Student: The target is aspartate-semialdehyde dehydrogenase from Altererythrobacter, possibly just one domain of it, and the binder is a nanobody of 124 residues.

Target sequence: MKWIAALPLFALLACSPAADEGAAEEAAVAPVPEPAKPSVNLDATGITVPAQDGQAAVQVAFGTERGQVEDALASALGSIKERASQSECPAGVISTTVYDGIVLNFQGGNFVGWMASGGDYVPDLPRAELAEAAGGLTEVTDSTLGAEFYLGKEGDPVISFLFDSDGDTAKVSRLWAGTNCILR

Starting nanobody: QVQLVESGGGLVQAGGSLRLSCAASRRISDSHNMAWFRQAPGKEREFVAKINVAGTLTTYGDSVKGRFTISRDNAEYLVYLQMDSLKPEDTAVYYCAAVGPLNFSTRPEDFAYWGQGTQVTVSS

Structure prediction before any mutation:
């Protein structure tokens, strides 16, 4: 006599889609662009903040008192990173106010120079294109700094440039005007 | 203090010519790139032409290229806009503007100094 085992058939009505709580990768919210800081105009005799929102342009020339310079440029340059003093400069003792990408130099409490080394203050053009756009650059022959050029006429205030290499594709590493601590 | 002053605007027939002048202070003329912008009624300010400090490089807006010429007289601190083959679409207030020597933008928000403008009207 053969035993017949009946298997019970359970019909399960599954009434749930599998909740695939598959890790919803948190959709990165695209950052809302912050309002651009006012740009500055760098020149051989100082710094200018362009006219904005019904305010006239503010020209900050070399010779301006340090407190006035820092106040006028606060919104355009952002936070002061450091104030320092450099006592071993060929030009004499220089006091500095350091920002992100630009340094302001003072002697006797007066604005005497600036140096830009980063951020939007440094032209992002190869040397040949920069020279064409600026209307020419003059090479400093026998410079101990390397690939040194200037914009302007000899005997007038100039903007000086140091490039990171020789040749037409070199990039600006630094630019400056006025009195700076330059060790040659 | 007024640092840029335009002159030479007026009424002209289509196909005619005008020359605009901009008088700048010595400091601006000696150290800045100079430009012309224009603004027609109900429109945003439009780039017209730019000339570098040395007067050796010029840039033009597409709508005026080949018809307008920017030049400068650095000894007299003057910038000119010669406008030839004028069209009714050239009707606008024309503004002289200045920007630092290392600023190569043509956007109006990048310019540091502005004149008060001169009206140019081109009749058909």
């Amino acid at each position: 006599m053969k035993w017949i085992a009946a298997l019970p058939l359970f019909a399960l009505l599954a009434c749930s889609p599998a909740a695939d709580e598959g890790a919803a990768e948190e959709a990165a919210v695209a950052p809302v662009p912050e309002p651009a800081k006012p740009s500055v105009n760098l020149d051989a005799t100082g710094i200018t903040v362009p006219a904005q929102d019904g305010q006239a342009a503010v020209q900050v020339a070399f010779g301006t008192e340090r407190g006035q310079v820092e106040d006028a440029l606060a919104s355009a340059l952002g936070s002061i990173k450091e104030r320092a003093s450099q006592s071993e400069c060929p030009a004499g003792v220089i006091s500095t106010t350091v920002y992100d990408g630009i340094v302001l130099n003072f002697q006797g409490g007066n604005f005497v120079g600036w140096m830009a080394s980063g951020g939007d203050y440094v032209p992002d053009l190869p040397r040949a294109e920069l020279a064409e756009a600026a209307g020419g650059l003059t090479e400093v022959t026998d410079s101990t700094l390397g690939a040194e050029f200037y914009l302007g006429k000899e005997g007038d205030p100039v903007i000086s440039f140091l490039f990171d290499s020789d040749g037409d594709t070199a990039k600006v590493s630094r630019l400056w005007a006025g009195t700076n601590c330059i060790l040659r | 203090q007024v640092q840029l002053v335009e002159s030479g605007g007026g009424l002209v027939q289509a196909g005619g010519s005008l020359r605009l002048s901009c008088a700048a202070s010595r400091r601006i003329s000696d150290s800045h790139n100079m430009a012309w912008f224009r603004q027609a009624p109900g429109k945003e300010r439009e780039f017209v032409a730019k000339i570098n400090v040395a007067g050796t490089l010029t840039t033009y807006g597409d709508s005026v290229k080949g018809r307008f010429t920017i030049s400068r007289d650095n000894a007299e601190y003057l910038v000119y806009l010669q406008m030839d083959s004028l069209k009714p679409e050239d009707t606008a207030v024309y503004y002289c503007a200045a920007v630092g020597p290392l600023n190569f933008s043509t956007r109006p928000e990048d310019f540091a100094y502005w004149g008060q403008g001169t009206q140019v009207t081109v009749s058909s």

Where does the nanobody sit?

Tutor: Mostly against a group of strands and a neighbouring helix. Numbering each chain sequentially, not by an antibody scheme, the binder's CDR3 loop places Pro101 and Leu102 on the target's strand residues Leu151, Ile159 and Phe161, and Phe104 against its helix at Leu130, Ala133 and Ala134. The binder's Ala112 and Tyr113 lie over target Thr48. None of these binders has been made or tested, so every structure and binding effect here is a prediction.

Student: Each candidate mutates the template, meaning the best binder so far. Is the binder predicted to attach better after p.Phe111Ser?

Tutor: No, less well. Phe111 only grazes target Pro50, yet the serine candidate has no reliable pose. The contacts don't explain this; perhaps the ring supports CDR3 from within. The starting design remains the template.

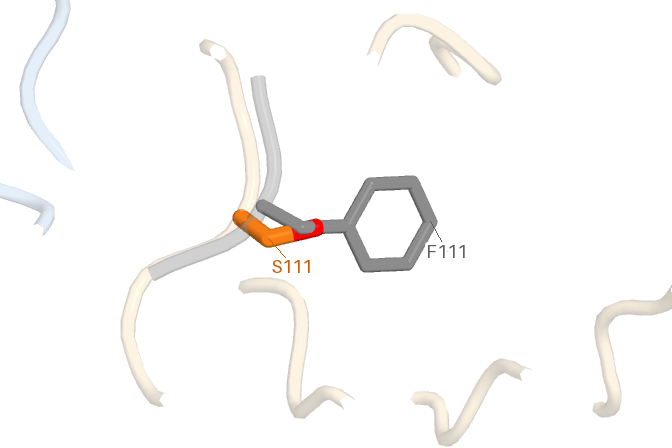
Close-up of p.Phe111Ser, with the old side chain gray and the new one orange; target residues, blue in these views, are too distant to appear here. Only one of the repeated predictions is pictured each time, with dashes for its possible hydrogen bonds; the discussion ignores those that don't recur across predictions.

Student: Is p.Leu102Phe expected to make a weaker binder?

Tutor: Yes, much weaker. Leu102 nestles against target Ile159 and Phe161, whereas phenylalanine leaves the placement uncertain. Both side chains are hydrophobic, so the larger, flat ring probably fits this patch poorly.

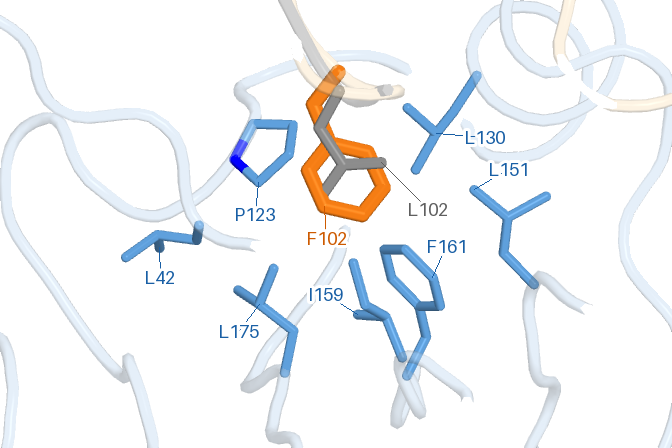
The mutation p.Leu102Phe among target residues including Leu151, Ile159 and Phe161.

Student: Does p.Tyr113Arg improve predicted recognition of the target?

Tutor: No, recognition worsens sharply. The tyrosine rests on target Thr48 and Ala57, and with arginine no dependable complex emerges. A flexible, charged chain seems a poor substitute for a broad ring on this uncharged surface.

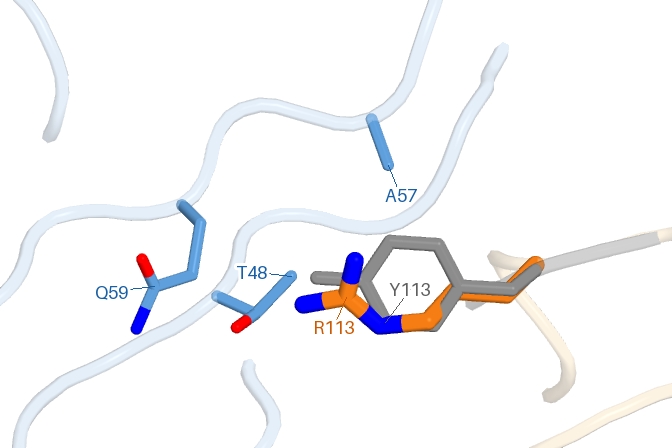
The p.Tyr113Arg candidate laid onto the template's pose, beside target Thr48, Ala57 and Gln59.

Student: What does p.Gly100Gln do to computed binding strength?

Tutor: It decreases greatly. Gly100 makes a backbone hydrogen bond to target Asn41, while the glutamine candidate cannot be placed with confidence. With the backbone so near the target, there may be no room for a long side chain.

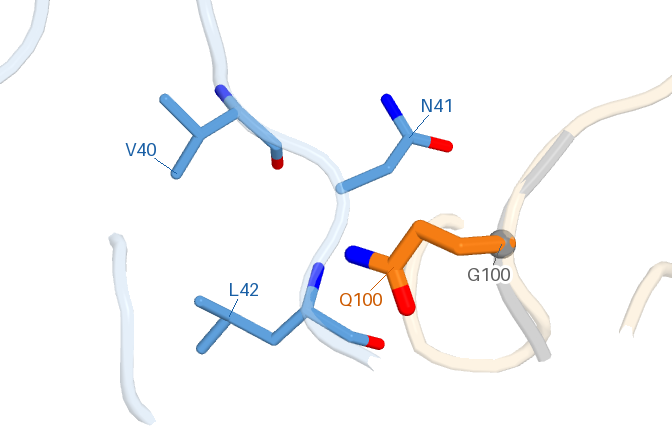
The p.Gly100Gln candidate laid onto the template's pose, beside target Val40, Asn41 and Leu42.

Student: Would p.Phe111Ile help the binder attach in the model?

Tutor: No, it attaches far less well. Phenylalanine's light touch on target Pro50 again gives way to an uncertain pose. Isoleucine fares even worse than serine, so hydrophobicity alone apparently cannot replace the ring.

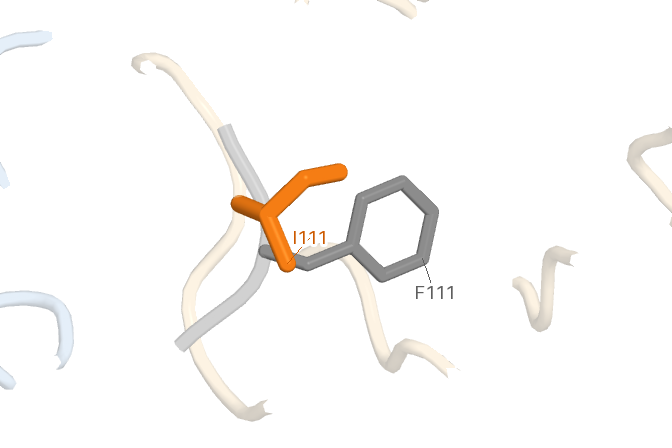
Close-up of p.Phe111Ile, with no target residue near enough to be drawn.

Student: Does p.Ala112Lys weaken predicted binding?

Tutor: Yes, severely. Ala112 tucks against target Thr48 and Pro50, and the lysine candidate finds no convincing position. A spot that suits a methyl group probably cannot house a long, charged chain.

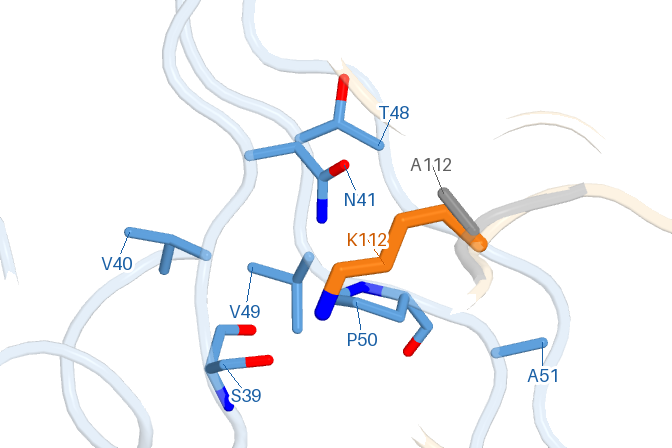
The p.Ala112Lys candidate laid onto the template's pose, near target Thr48, Val49 and Pro50.

Student: Should we expect better recognition from p.Gly100Glu?

Tutor: No, much worse. As with glutamine, the pose in which glycine bonds to target Asn41 has no trustworthy counterpart. Neutral and acidic replacements both fare badly, which points to size or backbone shape more than charge. The template is still the starting design.

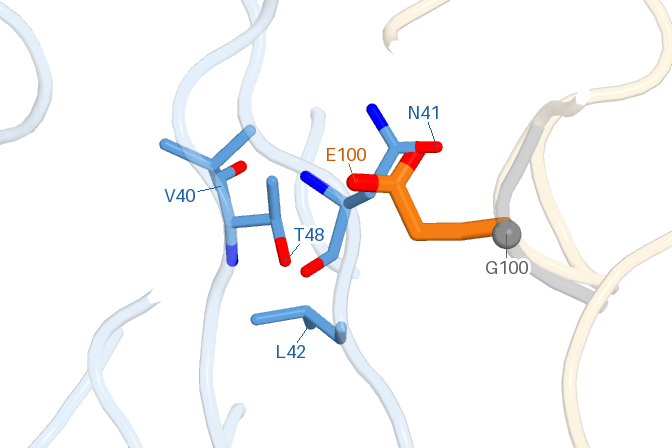
The p.Gly100Glu candidate laid onto the template's pose, near target Asn41, Leu42 and Thr48.

Student: How does p.Asp30Ser, in CDR1, affect modelled binding strength?

Tutor: It increases greatly. Asp30 has no stable contact, whereas serine brushes target Asp156 and Pro157. The binder shifts, and its Arg27 gains a hydrogen bond to target Thr45 and packing against Thr45 and Ala61. In exchange, Gly100 loses its bond to target Asn41 and Phe104 leaves target Leu125. A small, neutral residue plausibly lets CDR1 settle near the acidic Asp156 without repulsion. This candidate becomes the template.

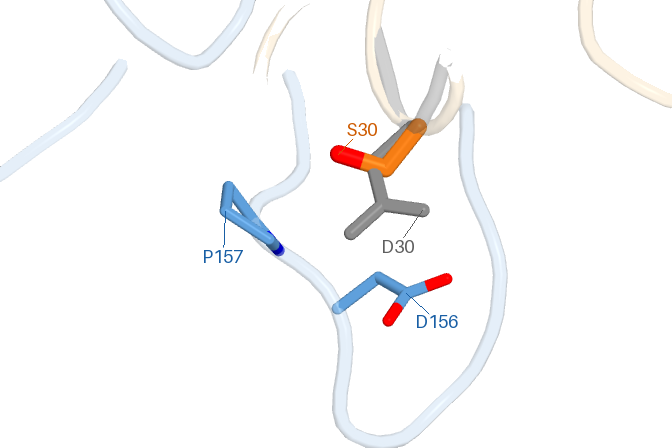
The mutation p.Asp30Ser beside target Asp156 and Pro157, with the old binder laid onto the new pose.

Student: Does adding p.Asp110Ser give better predicted attachment?

Tutor: No, the binder attaches less well. Asp110 in CDR3 skims target Ser39, Asn41 and Pro50, and serine keeps only the last two. The pose moves, restoring the Gly100 bond and the Phe104 contact just lost, but Arg27 leaves target Thr45 and Ala61. That CDR1 grip may be worth more than the gains. Asp110 stays.

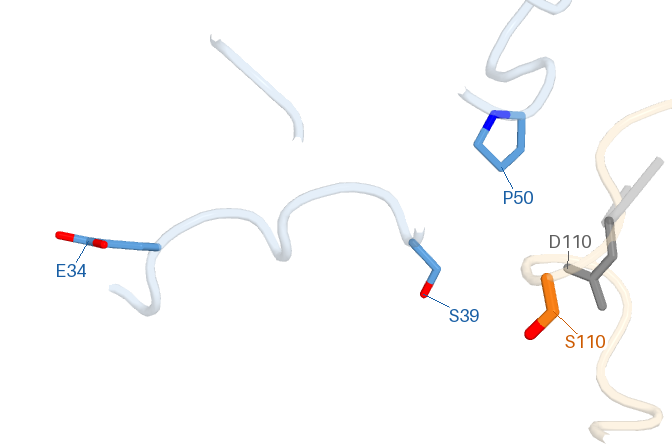
The mutation p.Asp110Ser with target Glu34, Ser39 and Pro50.

Student: Is the binder computed to be weaker with p.Val99Ile?

Tutor: No, stronger. Both valine and isoleucine make only glancing contact with target Asn41. Elsewhere, Leu102 gains packing on target Leu151, while Leu57 in CDR2 leaves target Ala133. The extra carbon may act indirectly, nudging CDR3 into a better fit on the hydrophobic patch. The template now carries p.Asp30Ser/p.Val99Ile.

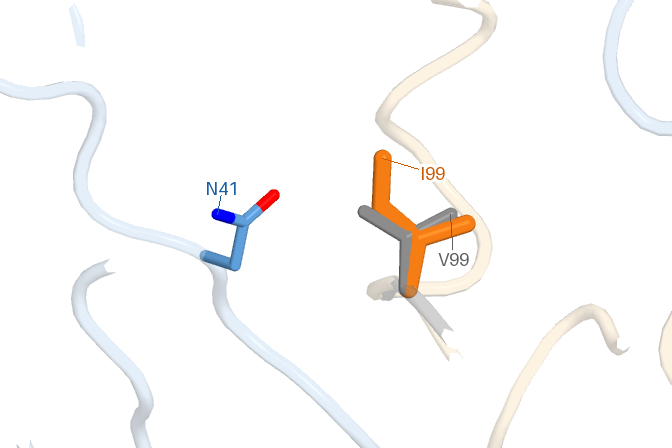
The mutation p.Val99Ile beside target Asn41.

Student: Does p.Ser30Arg confer improved recognition in the predictions?

Tutor: No, recognition worsens greatly. Where serine only brushes the target's loop, arginine forms a salt bridge with target Asp156. But the binder shifts, and although it gains contacts elsewhere, Arg27 again loses target Thr45 and Ala61. An attractive charge pair can apparently cost more than it gives if it displaces the rest of the interface. Ser30 stays.

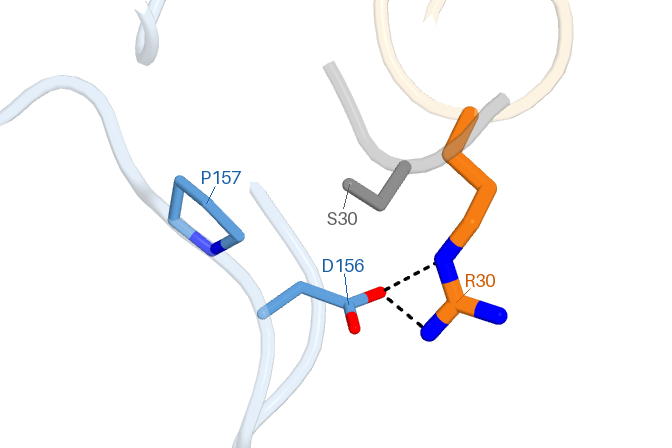
The mutation p.Ser30Arg beside target Asp156 and Pro157.

Student: What is the expected impact of p.Leu102Gln on binding strength?

Tutor: A large decrease. Leucine now contacts target Leu151, Ile159 and Phe161, and glutamine yields no credible pose. Those greasy side chains offer an amide no hydrogen bonds. Taken with the phenylalanine result, this suggests the position needs both leucine's shape and its hydrophobicity.

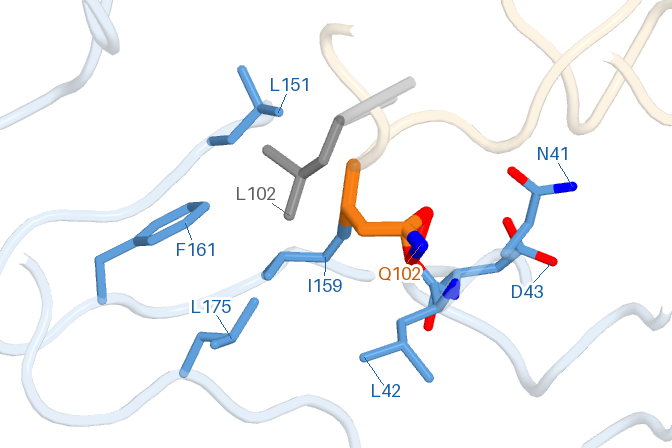
The mutation p.Leu102Gln among target residues including Leu151, Ile159 and Phe161.

Student: After p.Tyr113His, does the modelled binder attach better?

Tutor: No, far less well. In this template tyrosine spans target Thr48 and Gln59, but histidine retains only Gln59. The binder's Ser31 and His32 also lose hydrogen bonds to target Thr45 and Asp43, respectively, and Pro101 leaves target Ile159. The smaller, more polar ring seems to loosen the wider interface.

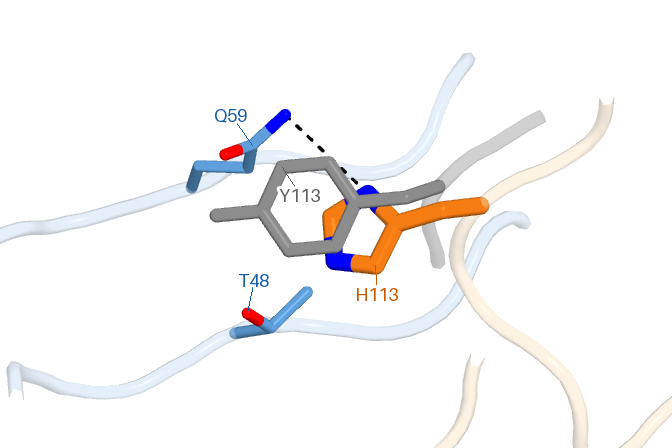
The mutation p.Tyr113His with target Thr48 and Gln59.

Student: Would p.Phe111Pro make a weaker binder, by prediction?

Tutor: Yes, weaker. Proline gives up the faint contact with target Pro50. The binder's Val53 and Phe104 gain some packing, but Pro101 loses target Leu151 and Ile159, and Ser31 loses its bond to target Thr45. Such distant effects fit the idea that Phe111 shapes the loop.

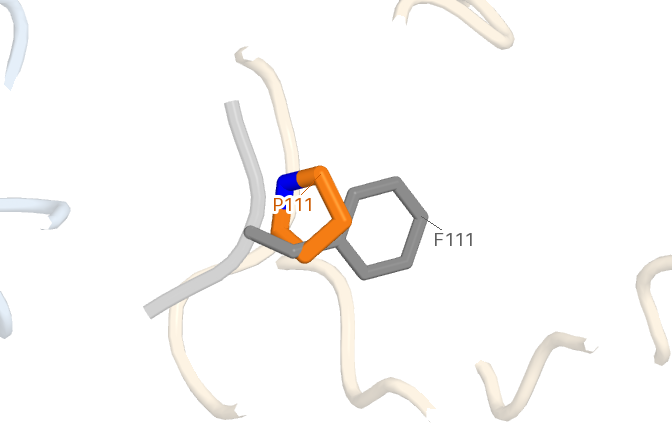
Close-up of p.Phe111Pro, with no target residue close enough to show.

Student: Is recognition predicted to improve with p.Tyr113Asp?

Tutor: No, it worsens greatly. Aspartate holds neither target Thr48 nor Gln59. The binder shifts, gaining CDR2 contacts along the target's Glu132 to Gly135 but losing those of Arg27 with target Thr45 and Ala61. With arginine, histidine and aspartate all poorer, tyrosine's broad ring looks important. The template remains p.Asp30Ser/p.Val99Ile.

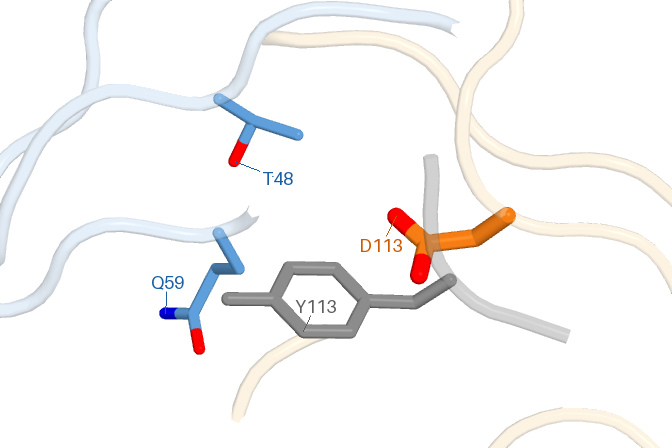
The mutation p.Tyr113Asp with target Thr48 and Gln59.

Student: How does computed binding strength respond to p.Thr56Gln?

Tutor: It increases. Thr56 in CDR2 hydrogen-bonds to the backbone of target Gly135, whereas glutamine makes no lasting contact. Meanwhile the binder's Asn52 gains a hydrogen bond to the backbone of target Ala133. Releasing one bond may let CDR2 sit better at the helix end, though the contacts alone don't show why the trade pays. The mutation joins the template.

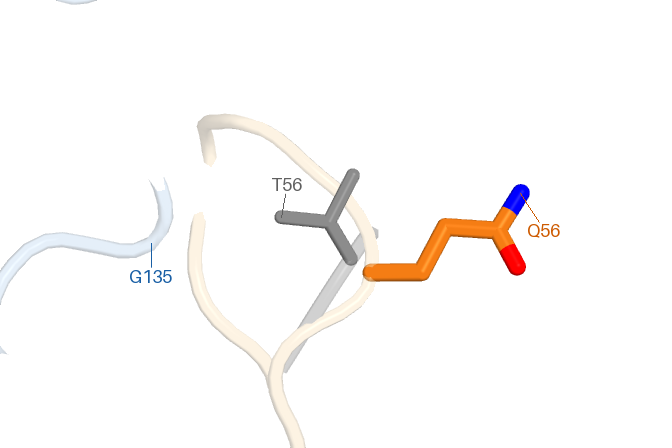
The mutation p.Thr56Gln beside target Gly135.

Student: On this template, is p.Gly100Glu expected to help the binder attach?

Tutor: No, it attaches far less well. Gly100 now only just reaches target Asn41 and Leu42, yet glutamate still leaves the pose unresolved. So glycine's value probably lies in its smallness or backbone flexibility, beyond the hydrogen bond it makes in the starting design.

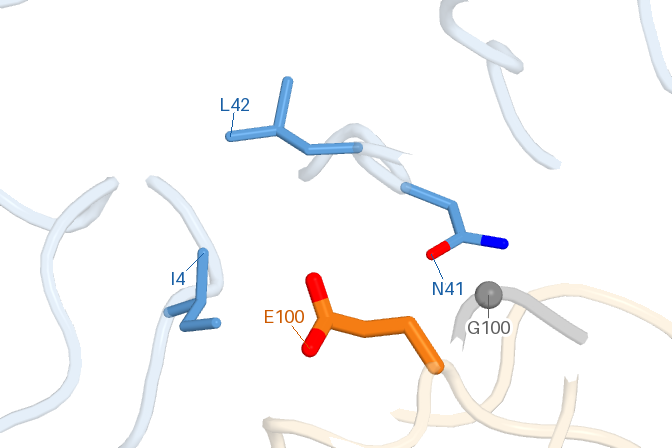
The mutation p.Gly100Glu near target Ile4, Asn41 and Leu42.

Student: Does p.Pro101Lys make the binder weaker in the model?

Tutor: Yes, much weaker. Proline lies against target Asp43, Leu151 and Ile159, and no reliable complex emerges with lysine. Although lysine could in principle pair with that aspartate, it probably sacrifices both compact hydrophobic packing and proline's restraint on the loop.

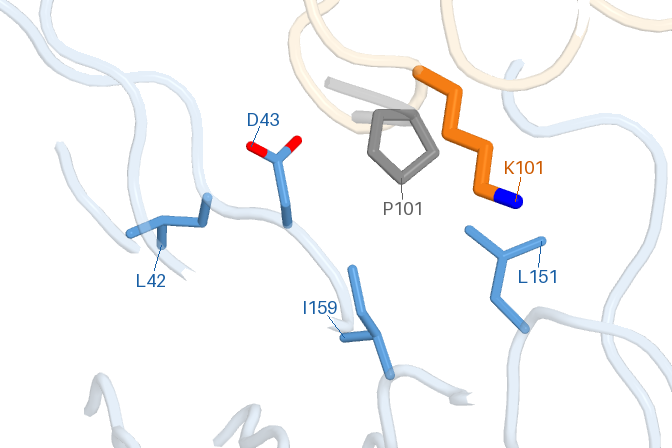
The mutation p.Pro101Lys with target Leu42, Asp43, Leu151 and Ile159.

Student: Which design comes out best overall?

Tutor: The one carrying p.Asp30Ser/p.Thr56Gln/p.Val99Ile. It is predicted to bind far better than the starting nanobody, with a confidently modelled interface.

Final sequence: QVQLVESGGGLVQAGGSLRLSCAASRRISSSHNMAWFRQAPGKEREFVAKINVAGQLTTYGDSVKGRFTISRDNAEYLVYLQMDSLKPEDTAVYYCAAIGPLNFSTRPEDFAYWGQGTQVTVSS

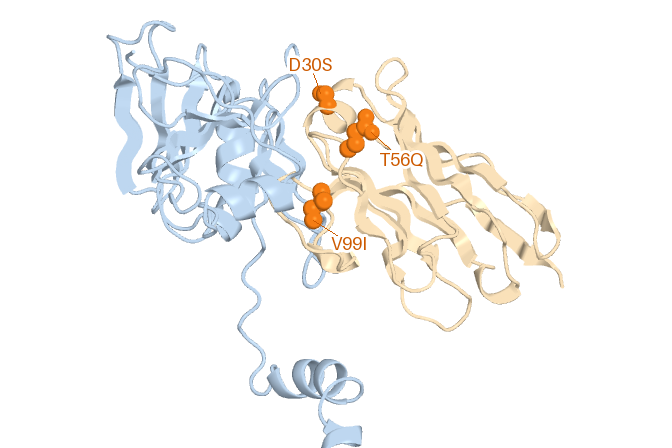
The whole final complex, with the target pale blue, the binder pale orange and the side chains that differ from the start as orange spheres.

Student: So what does this target want from a binder?

Tutor: The predictions favor a compact hydrophobic centre in CDR3: Pro101 and Leu102 on the target's patch of Leu151, Ile159 and Phe161, with glycine just before them and isoleucine at 99. Over target Thr48 and Gln59, they favor a small Ala112 and the broad ring of Tyr113. Phe111 and Asp110 are worth keeping despite their slight contacts.

Around that centre, CDR1 does best with a small, neutral serine at 30 beside target Asp156, in a pose where Arg27 and Ser31 hydrogen-bond to target Thr45 and His32 to target Asp43. In CDR2, glutamine is preferred to threonine at 56, with Asn52 bonding to the backbone of target Ala133 and Ala134. The binder's Phe104 also lies against that helix and Asn103 bonds to target Asn41, though no candidate tests either.

The predictions argue against long side chains at binder positions 100, 101 and 112, a ring or an amide at 102, and charged or smaller replacements at 113. They also disfavor gaining a salt bridge at 30 at the cost of the Arg27 contacts.